# Side-chain swaps in an antibody Fv against ribosomal protein L38e

Target, ribosomal protein L38e from leotiomyceta: MPSQVTDIKEFIEICRRKDASSAHVKKTSPQQIKFKVRCNRYLYTLVLKDQDKAEKLKQSLPPSLTISDVPKKNQKGKRVAK

Starting antibody Fv: VH: QVQLQQSGPELVRPGASVKMSCKASGYDFTSYWMHWVKQRPGQALEWIGMIFPLVDSTTLNQKFRGKATLNVDKSSNTAYMQLSSLTSEDSAVYYCARLKGKDTYWGQGTTLTVSS VL: DIQMTQSPASLSASVGETVTITCRASENIKNFLTWYQQKQGKSPQLLVYNANKLGEGVPSRFSGSGSGTQFSLKINSLQPEDFGGYFCQHLLYPPYTFGGGTKLEVK

Predicted complex (target, then binder):
Amino acid sequence: MPSQVTDIKEFIEICRRKDASSAHVKKTSPQQIKFKVRCNRYLYTLVLKDQDKAEKLKQSLPPSLTISDVPKKNQKGKRVAK
Amino acid sequence: QVQLQQSGPELVRPGASVKMSCKASGYDFTSYWMHWVKQRPGQALEWIGMIFPLVDSTTLNQKFRGKATLNVDKSSNTAYMQLSSLTSEDSAVYYCARLKGKDTYWGQGTTLTVSS
Amino acid sequence: DIQMTQSPASLSASVGETVTITCRASENIKNFLTWYQQKQGKSPQLLVYNANKLGEGVPSRFSGSGSGTQFSLKINSLQPEDFGGYFCQHLLYPPYTFGGGTKLEVK
Repeated sequence: MPSQVTDIKEFIEICRRKDASSAHVKKTSPQQIKFKVRCNRYLYTLVLKDQDKAEKLKQSLPPSLTISDVPKKNQKGKRVAK
Repeated sequence: QVQLQQSGPELVRPGASVKMSCKASGYDFTSYWMHWVKQRPGQALEWIGMIFPLVDSTTLNQKFRGKATLNVDKSSNTAYMQLSSLTSEDSAVYYCARLKGKDTYWGQGTTLTVSS
Repeated sequence: DIQMTQSPASLSASVGETVTITCRASENIKNFLTWYQQKQGKSPQLLVYNANKLGEGVPSRFSGSGSGTQFSLKINSLQPEDFGGYFCQHLLYPPYTFGGGTKLEVK
């Protein structure tokens, strides 16, 4: 079940739970970065506008949590850094 | 170069509170968890908790809830730990640390002595 | 909470010997295990991270192995500077508990 989270603190706490198994980060636009974390019952989503905070959030995630960058759908295998 | 510089030794009476500091340099203080660890003489290390300075997110070992309070001052790149209601069991060396794989760094420790 | 059981608590050995220290986790911690060395009166120092990766500047006579619930630190051909304390710690999820430690003494 999807669940939206608006608070970075709350999202960090969810990511450090025992049942958090994987996370995904997707930049959907210049001012929209989505973080998703899969837990046993819910898929939690956090949306950020700030690139600097998004990079710092990535640094805060536990080493045990596998994090993947999801490419944009409309780009043929291309990954845009920056 | 990363450095974690801790405050000096403390001698306090039972029942008091103490606040110790850990000043970070050589890296972006707001991007990494700061951990706190206790070690009583001749004993194993005990994990107290951690704080993420960007948003003040704190995770404590349940053993230290009500005992330890973690804070940061981002403008000075300094982490703080306050210990309350001190007893002789709180006499120990306390470390701050950044625990991140190969990029792991420890402070020099702060010795706390609780004596009547 | 994940409990870390470290053995032996104390070990005597001579220079040139090979020793092995073990840690057992109460749950599967995958490879999220760290080994530290601690000399008397000093802060811990990183030896091994992620179970088997050596920290910067750590001599190759140290090696880590294991995954899941059983882990080992091996020290080949002990040197005088290797005597002291050794601790493991898991980093799977909080609380990030330590093993009870091993005191390695010269025989």

The site spans two helical stretches of the target and nearby loops. In the starting model, the heavy chain contacts Ile8, Lys9, Ile12 and Arg16 on one stretch and Lys56, Gln59 and Ser60 on the other. The light chain reaches the loop residues Lys18, Pro63 and Ser64.

All structures and effects on binding are computed, and none has been tested experimentally. Numbering runs sequentially along each chain, not by an antibody scheme, and residues without a chain label belong to the target. Each design is compared with the parent sequence, the best one so far.

## 1. Heavy-chain D28P/D56R/S57T

The modelled interface deteriorates sharply with these three swaps. Heavy-chain Pro28 cannot keep the aspartate's salt bridge to Lys56, and heavy-chain Arg56 places a positive charge near Lys9, which it only grazes. Both plausibly outweigh the new packing of heavy-chain Thr57 against Lys9 and Ile12.

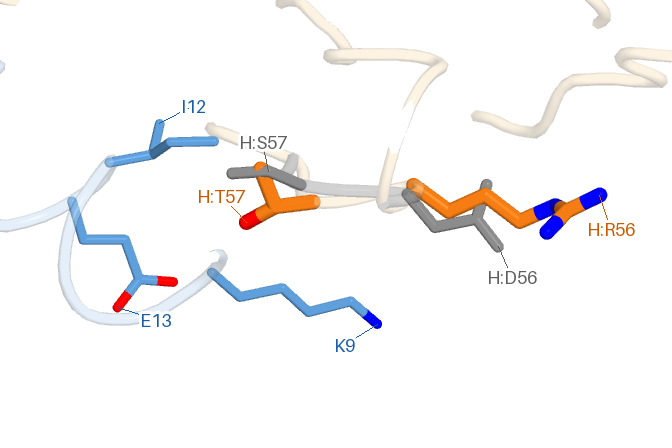
Heavy-chain S57T and D56R near Lys9, Ile12 and Glu13, with old side chains gray, new ones orange and target residues blue. Throughout, dashed lines are the polar contacts of just the one model drawn; the text counts only contacts that most of the models share.

## 2. Heavy-chain T59E with light-chain L91S

This pair improves the modelled interface and becomes the parent sequence. The contacts do not explain why: heavy-chain position 59 makes no stable contact before or after, and light-chain Ser91 only brushes Pro63, as the leucine did.

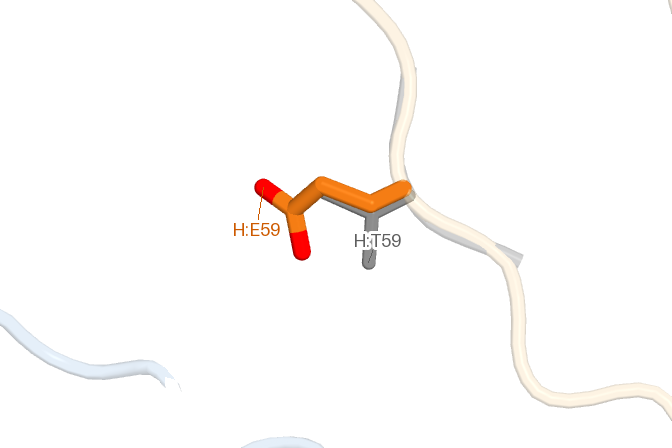
Heavy-chain T59E, with no target residue close enough to be drawn.

## 3. Heavy-chain E59F with light-chain F32L

The modelled interface improves, and both swaps are carried forward. Where the glutamate made no lasting contact, heavy-chain Phe59 lies against Ile12, Glu13 and Arg16, probably covering the isoleucine and the nonpolar stems of the charged residues. Light-chain Leu32 preserves the packing on Pro63 and Ser64. Light-chain Glu27 also recovers its starting salt bridge to Lys18, and light-chain Lys30 gains a hydrogen bond to the Ser64 backbone.

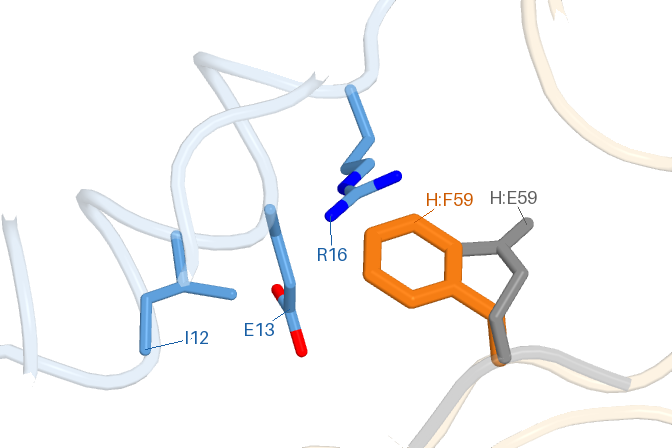
Heavy-chain E59F beside Ile12, Glu13 and Arg16.

## 4. Heavy-chain F52V/S57Y

With these swaps, the modelled interface deteriorates. Heavy-chain Tyr57 adds hydrogen bonds to Glu13 and Arg16, but the smaller heavy-chain Val52 touches Ile12 without reaching Ser60. Heavy-chain Trp33 loses Ile12, and heavy-chain Tyr32 loses Gln59. The added contacts apparently do not make up for this disturbed aromatic packing.

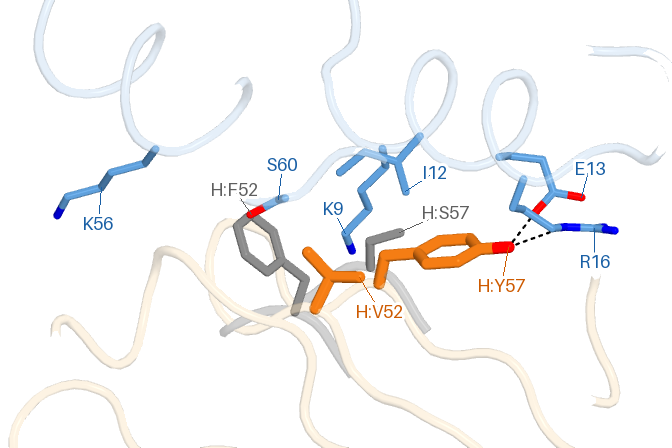
Heavy-chain S57Y and F52V with Lys9, Ile12, Glu13, Arg16, Lys56 and Ser60.

## 5. Heavy-chain T30V/S31L with light-chain Y93W

The combination makes the modelled interface deteriorate. Heavy-chain Val30 lacks the hydroxyl that bonded to Lys56, and the salt bridge from heavy-chain Asp28 also disappears. Heavy-chain Leu31 packs against that lysine instead, probably a poor substitute for polar partners. Heavy-chain Tyr32 loses Gln59, while light-chain Trp93 keeps the contact with Lys18.

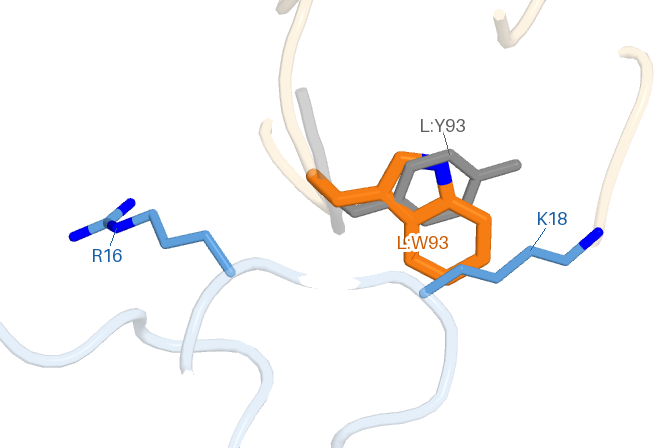
Light-chain Y93W near Arg16 and Lys18.

## 6. Heavy-chain F52L with light-chain Y93F

Here the modelled interface deteriorates. Heavy-chain Leu52 retains Ser60 but not Ile12, which also loses heavy-chain Ser57 and Phe59. Light-chain Phe93 touches Arg17 as well as Lys18, so the reduced cover over hydrophobic Ile12 seems the likelier cause.

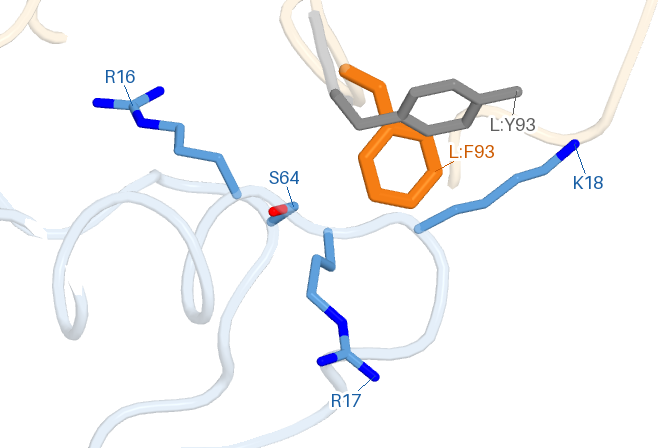
Light-chain Y93F with Arg16, Arg17, Lys18 and Ser64.

## 7. Light-chain K30N/L32E

Deterioration of the modelled interface follows these swaps. Light-chain Glu32 hydrogen-bonds to the Ser64 backbone but gives up Pro63, whose nonpolar ring probably suits leucine better. The shorter light-chain Asn30 loses the lysine's bond to Ser64, and the backbone of light-chain Leu92 loses its own.

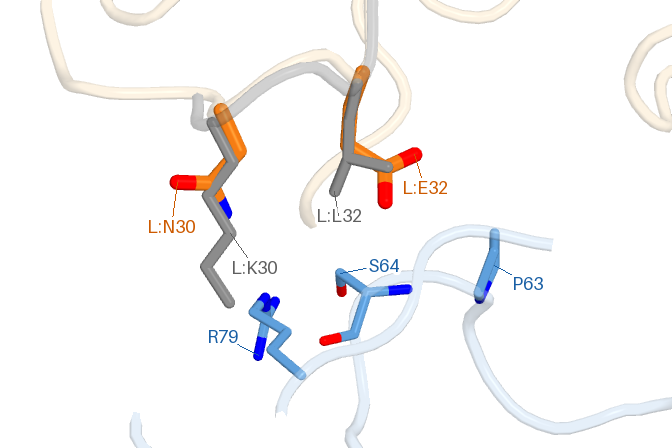
Light-chain L32E and K30N near Pro63, Ser64 and Arg79.

## 8. Heavy-chain D28N with light-chain L32F

The modelled interface deteriorates with this pair. Neutral heavy-chain Asn28 makes only glancing contact with Lys56 in place of a salt bridge. Light-chain Phe32 still meets Pro63 and Ser64, but light-chain Lys30 loses its Ser64 bond and heavy-chain Phe59 leaves Ile12. Either swap could be responsible.

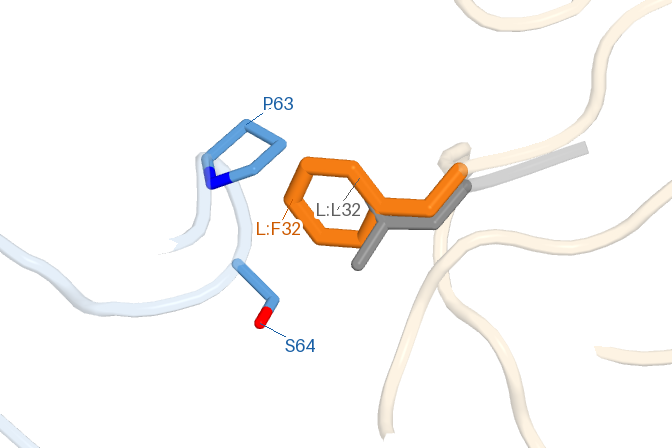
Light-chain L32F beside Pro63 and Ser64.

## 9. Heavy-chain D56E with light-chain L92P

These swaps cause the modelled interface to deteriorate. Their own contacts offer no explanation: heavy-chain Glu56 still skims Lys9, and light-chain Pro92 keeps the backbone bond to Ser64. The effect may be indirect, since heavy-chain Trp33 loses Arg16 and light-chain Lys30 loses Ser64.

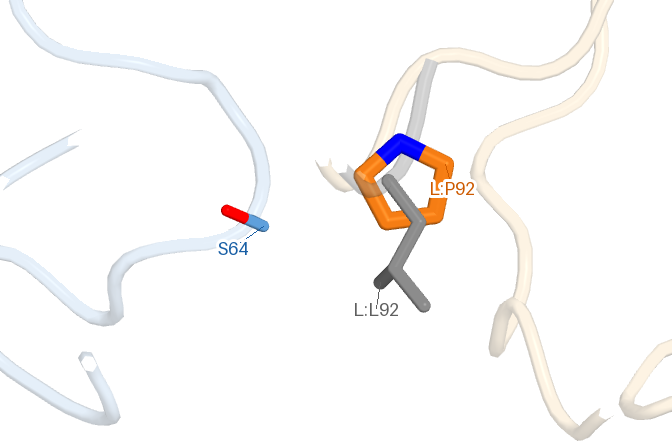
Light-chain L92P next to Ser64.

## 10. Heavy-chain F59T with light-chain S91L

When both positions return to their starting residues, the modelled interface deteriorates. Heavy-chain Thr59 hardly reaches Arg16 and seems too small to cover Ile12 and Glu13 as the ring did. Light-chain Leu91 remains marginal at Pro63. The light-chain contacts from Glu27 to Lys18 and from Pro94 to Arg16 are also lost.

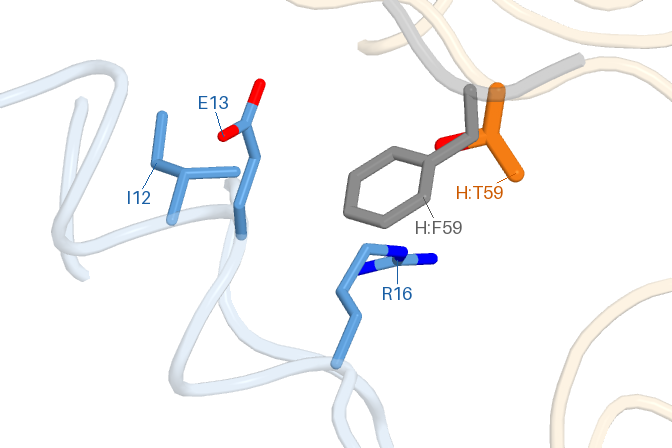
Heavy-chain F59T with Ile12, Glu13 and Arg16.

## 11. Heavy-chain D28N/L54W with light-chain E27S

The modelled interface is essentially unchanged, and the parent sequence stays. The salt bridges to Lys56 and Lys18 both vanish, but heavy-chain Trp54 adds Ile8 to the leucine's contacts with Lys53 and Lys56. Heavy-chain Ser31 also gains a hydrogen bond to Lys56. These gains may offset the losses, which suggests that neither bridge is indispensable.

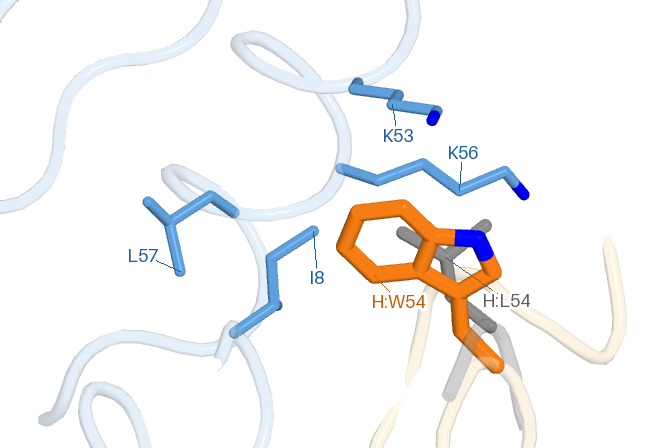
Heavy-chain L54W among Ile8, Lys53, Lys56 and Leu57.

## 12. Heavy-chain F52L/F59T

Replacing both phenylalanines makes the modelled interface deteriorate steeply. Heavy-chain Leu52 keeps only Ser60, and heavy-chain Thr59 trades the ring's broad packing for a hydrogen bond to Arg16. Neither touches Ile12, and heavy-chain Ser57 loses it too. The decline exceeds those of designs 6 and 10, which each contain one of these swaps, consistent with both rings contributing.

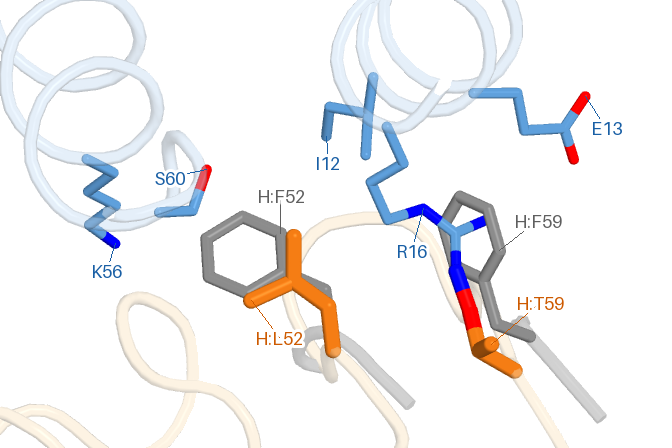
Heavy-chain F52L and F59T with Ile12, Glu13, Arg16, Lys56 and Ser60.

## 13. Heavy-chain T30S/F59W

A large deterioration of the modelled interface accompanies this pair. Heavy-chain Ser30 preserves the hydrogen bond to Lys56, whereas heavy-chain Trp59 holds none of the phenylalanine's contacts, and heavy-chain Ser57 slips off Ile12. The bulkier indole may not fit where the phenyl ring does.

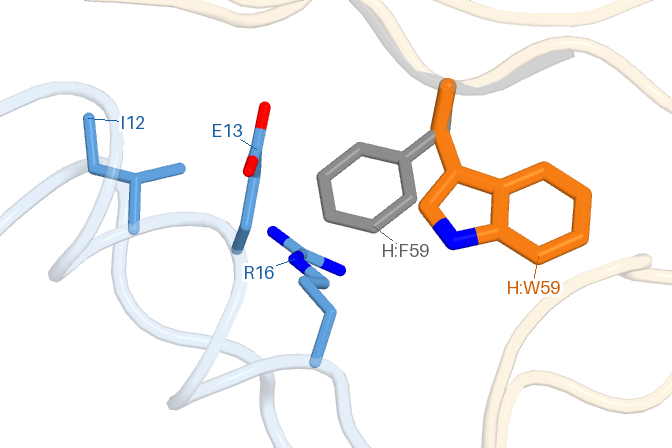
Heavy-chain F59W near Ile12, Glu13 and Arg16.

## 14. Heavy-chain K100R with light-chain Y93V

These swaps leave the modelled interface about level, and neither is kept. Heavy-chain Arg100 still hydrogen-bonds to Gln59, where the lysine bonded to the backbone. Light-chain Val93 packs against Lys18 as the tyrosine did, so an aromatic ring appears unnecessary there.

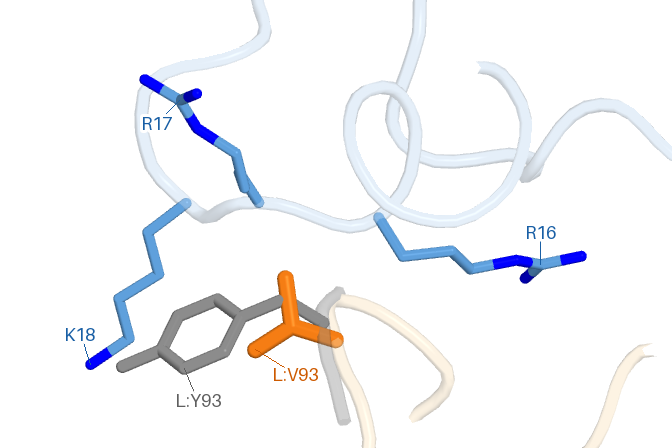
Light-chain Y93V with Arg16, Arg17 and Lys18.

## 15. Heavy-chain S57L with light-chain K30R/S91N

The modelled interface improves, making this the parent sequence. The serine touched only Ile12, but heavy-chain Leu57 spreads across Lys9, Ile12 and Glu13, although heavy-chain Phe59 gives up Ile12. Heavy-chain Val55 gains a backbone hydrogen bond to Lys9. Light-chain Arg30 adds packing to the existing Ser64 bond, and light-chain Asn91 makes closer contact with Pro63. Any of the three swaps may contribute.

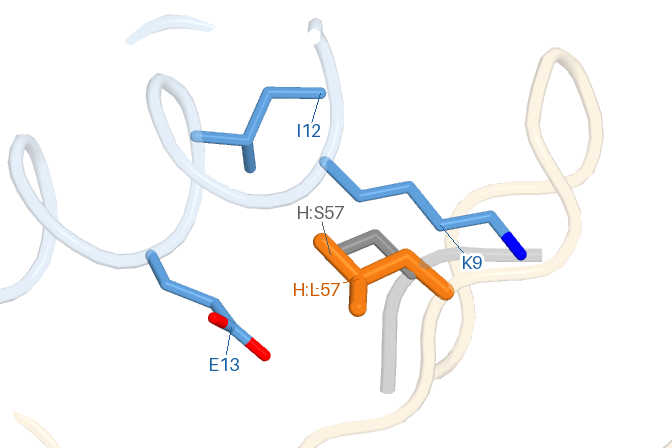
Heavy-chain S57L beside Lys9, Ile12 and Glu13.

## 16. Heavy-chain Y32D/L54K with light-chain E27L

With this trio, the modelled interface deteriorates severely. No reliable binding arrangement is predicted, so the new contacts are unknown. In the parent sequence, heavy-chain Tyr32 packs against and bonds to Gln59, heavy-chain Leu54 rests on Lys56, and light-chain Glu27 pairs with Lys18. Losing these side chains while placing a lysine beside Lys56 is a plausible cause.

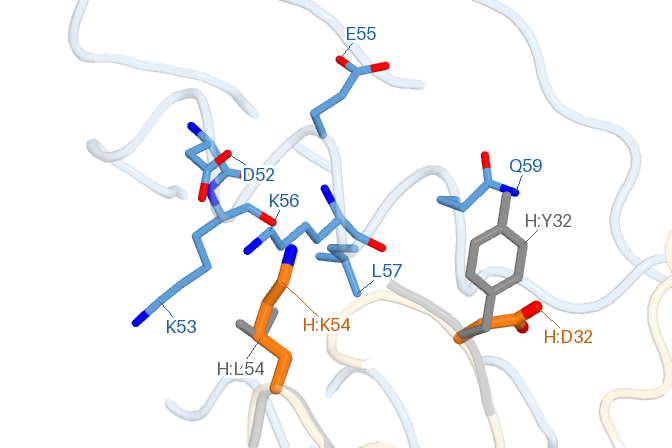
Heavy-chain L54K and Y32D laid onto the earlier design's pose, near Asp52, Lys53, Glu55, Lys56, Leu57 and Gln59.

## What the predictions favor

Design 15 is the best overall, with a confidently modelled interface that is much improved over the start. It carries heavy-chain S57L/T59F and light-chain K30R/F32L/L91N.

Its sequence: VH: QVQLQQSGPELVRPGASVKMSCKASGYDFTSYWMHWVKQRPGQALEWIGMIFPLVDLTFLNQKFRGKATLNVDKSSNTAYMQLSSLTSEDSAVYYCARLKGKDTYWGQGTTLTVSS VL: DIQMTQSPASLSASVGETVTITCRASENIRNLLTWYQQKQGKSPQLLVYNANKLGEGVPSRFSGSGSGTQFSLKINSLQPEDFGGYFCQHNLYPPYTFGGGTKLEVK

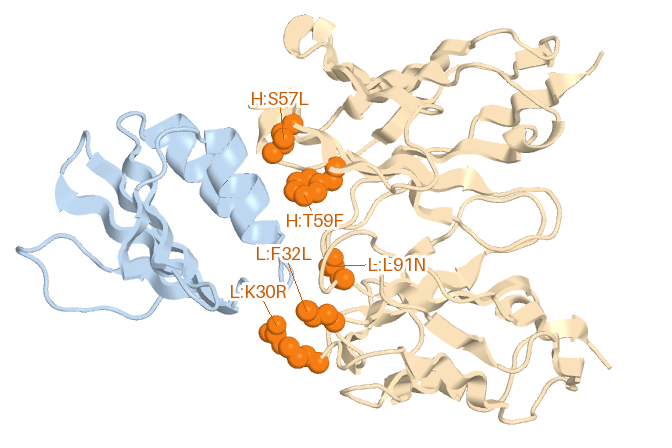
The whole final complex, with the target pale blue, the binder pale orange and side chains that differ from the start as orange spheres.

Because no swap is tested alone, preferences at single positions are inferences. The predictions chiefly favor well-fitted hydrophobic cover over the helix bearing Ile12 and Arg16. Heavy-chain Trp33 and Phe52 span Ile12 and Ser60, while heavy-chain Leu57 and Phe59 extend the cover to Lys9, Glu13 and Arg16. Designs that shrink heavy-chain Phe52, or replace heavy-chain Phe59 with threonine or tryptophan, all fare worse.

On the other helical stretch, Lys56 is suited by an acid and a hydroxyl at heavy-chain positions 28 and 30, with a nonpolar side chain at heavy-chain position 54. Its salt bridge appears replaceable when other contacts compensate. Gln59 takes packing from heavy-chain Tyr32 and a hydrogen bond from lysine or arginine at heavy-chain position 100.

At Pro63 and Ser64, the models favor light-chain Leu32 and Asn91 for packing, a long hydrogen-bond donor at light-chain position 30, and the backbone bond from light-chain Leu92. The contact with Lys18 seems more tolerant. The predictions argue against uncovering Ile12, trading the nonpolar contact at Pro63 for an acid and, more tentatively, adding positive charge beside Lys9 or Lys56.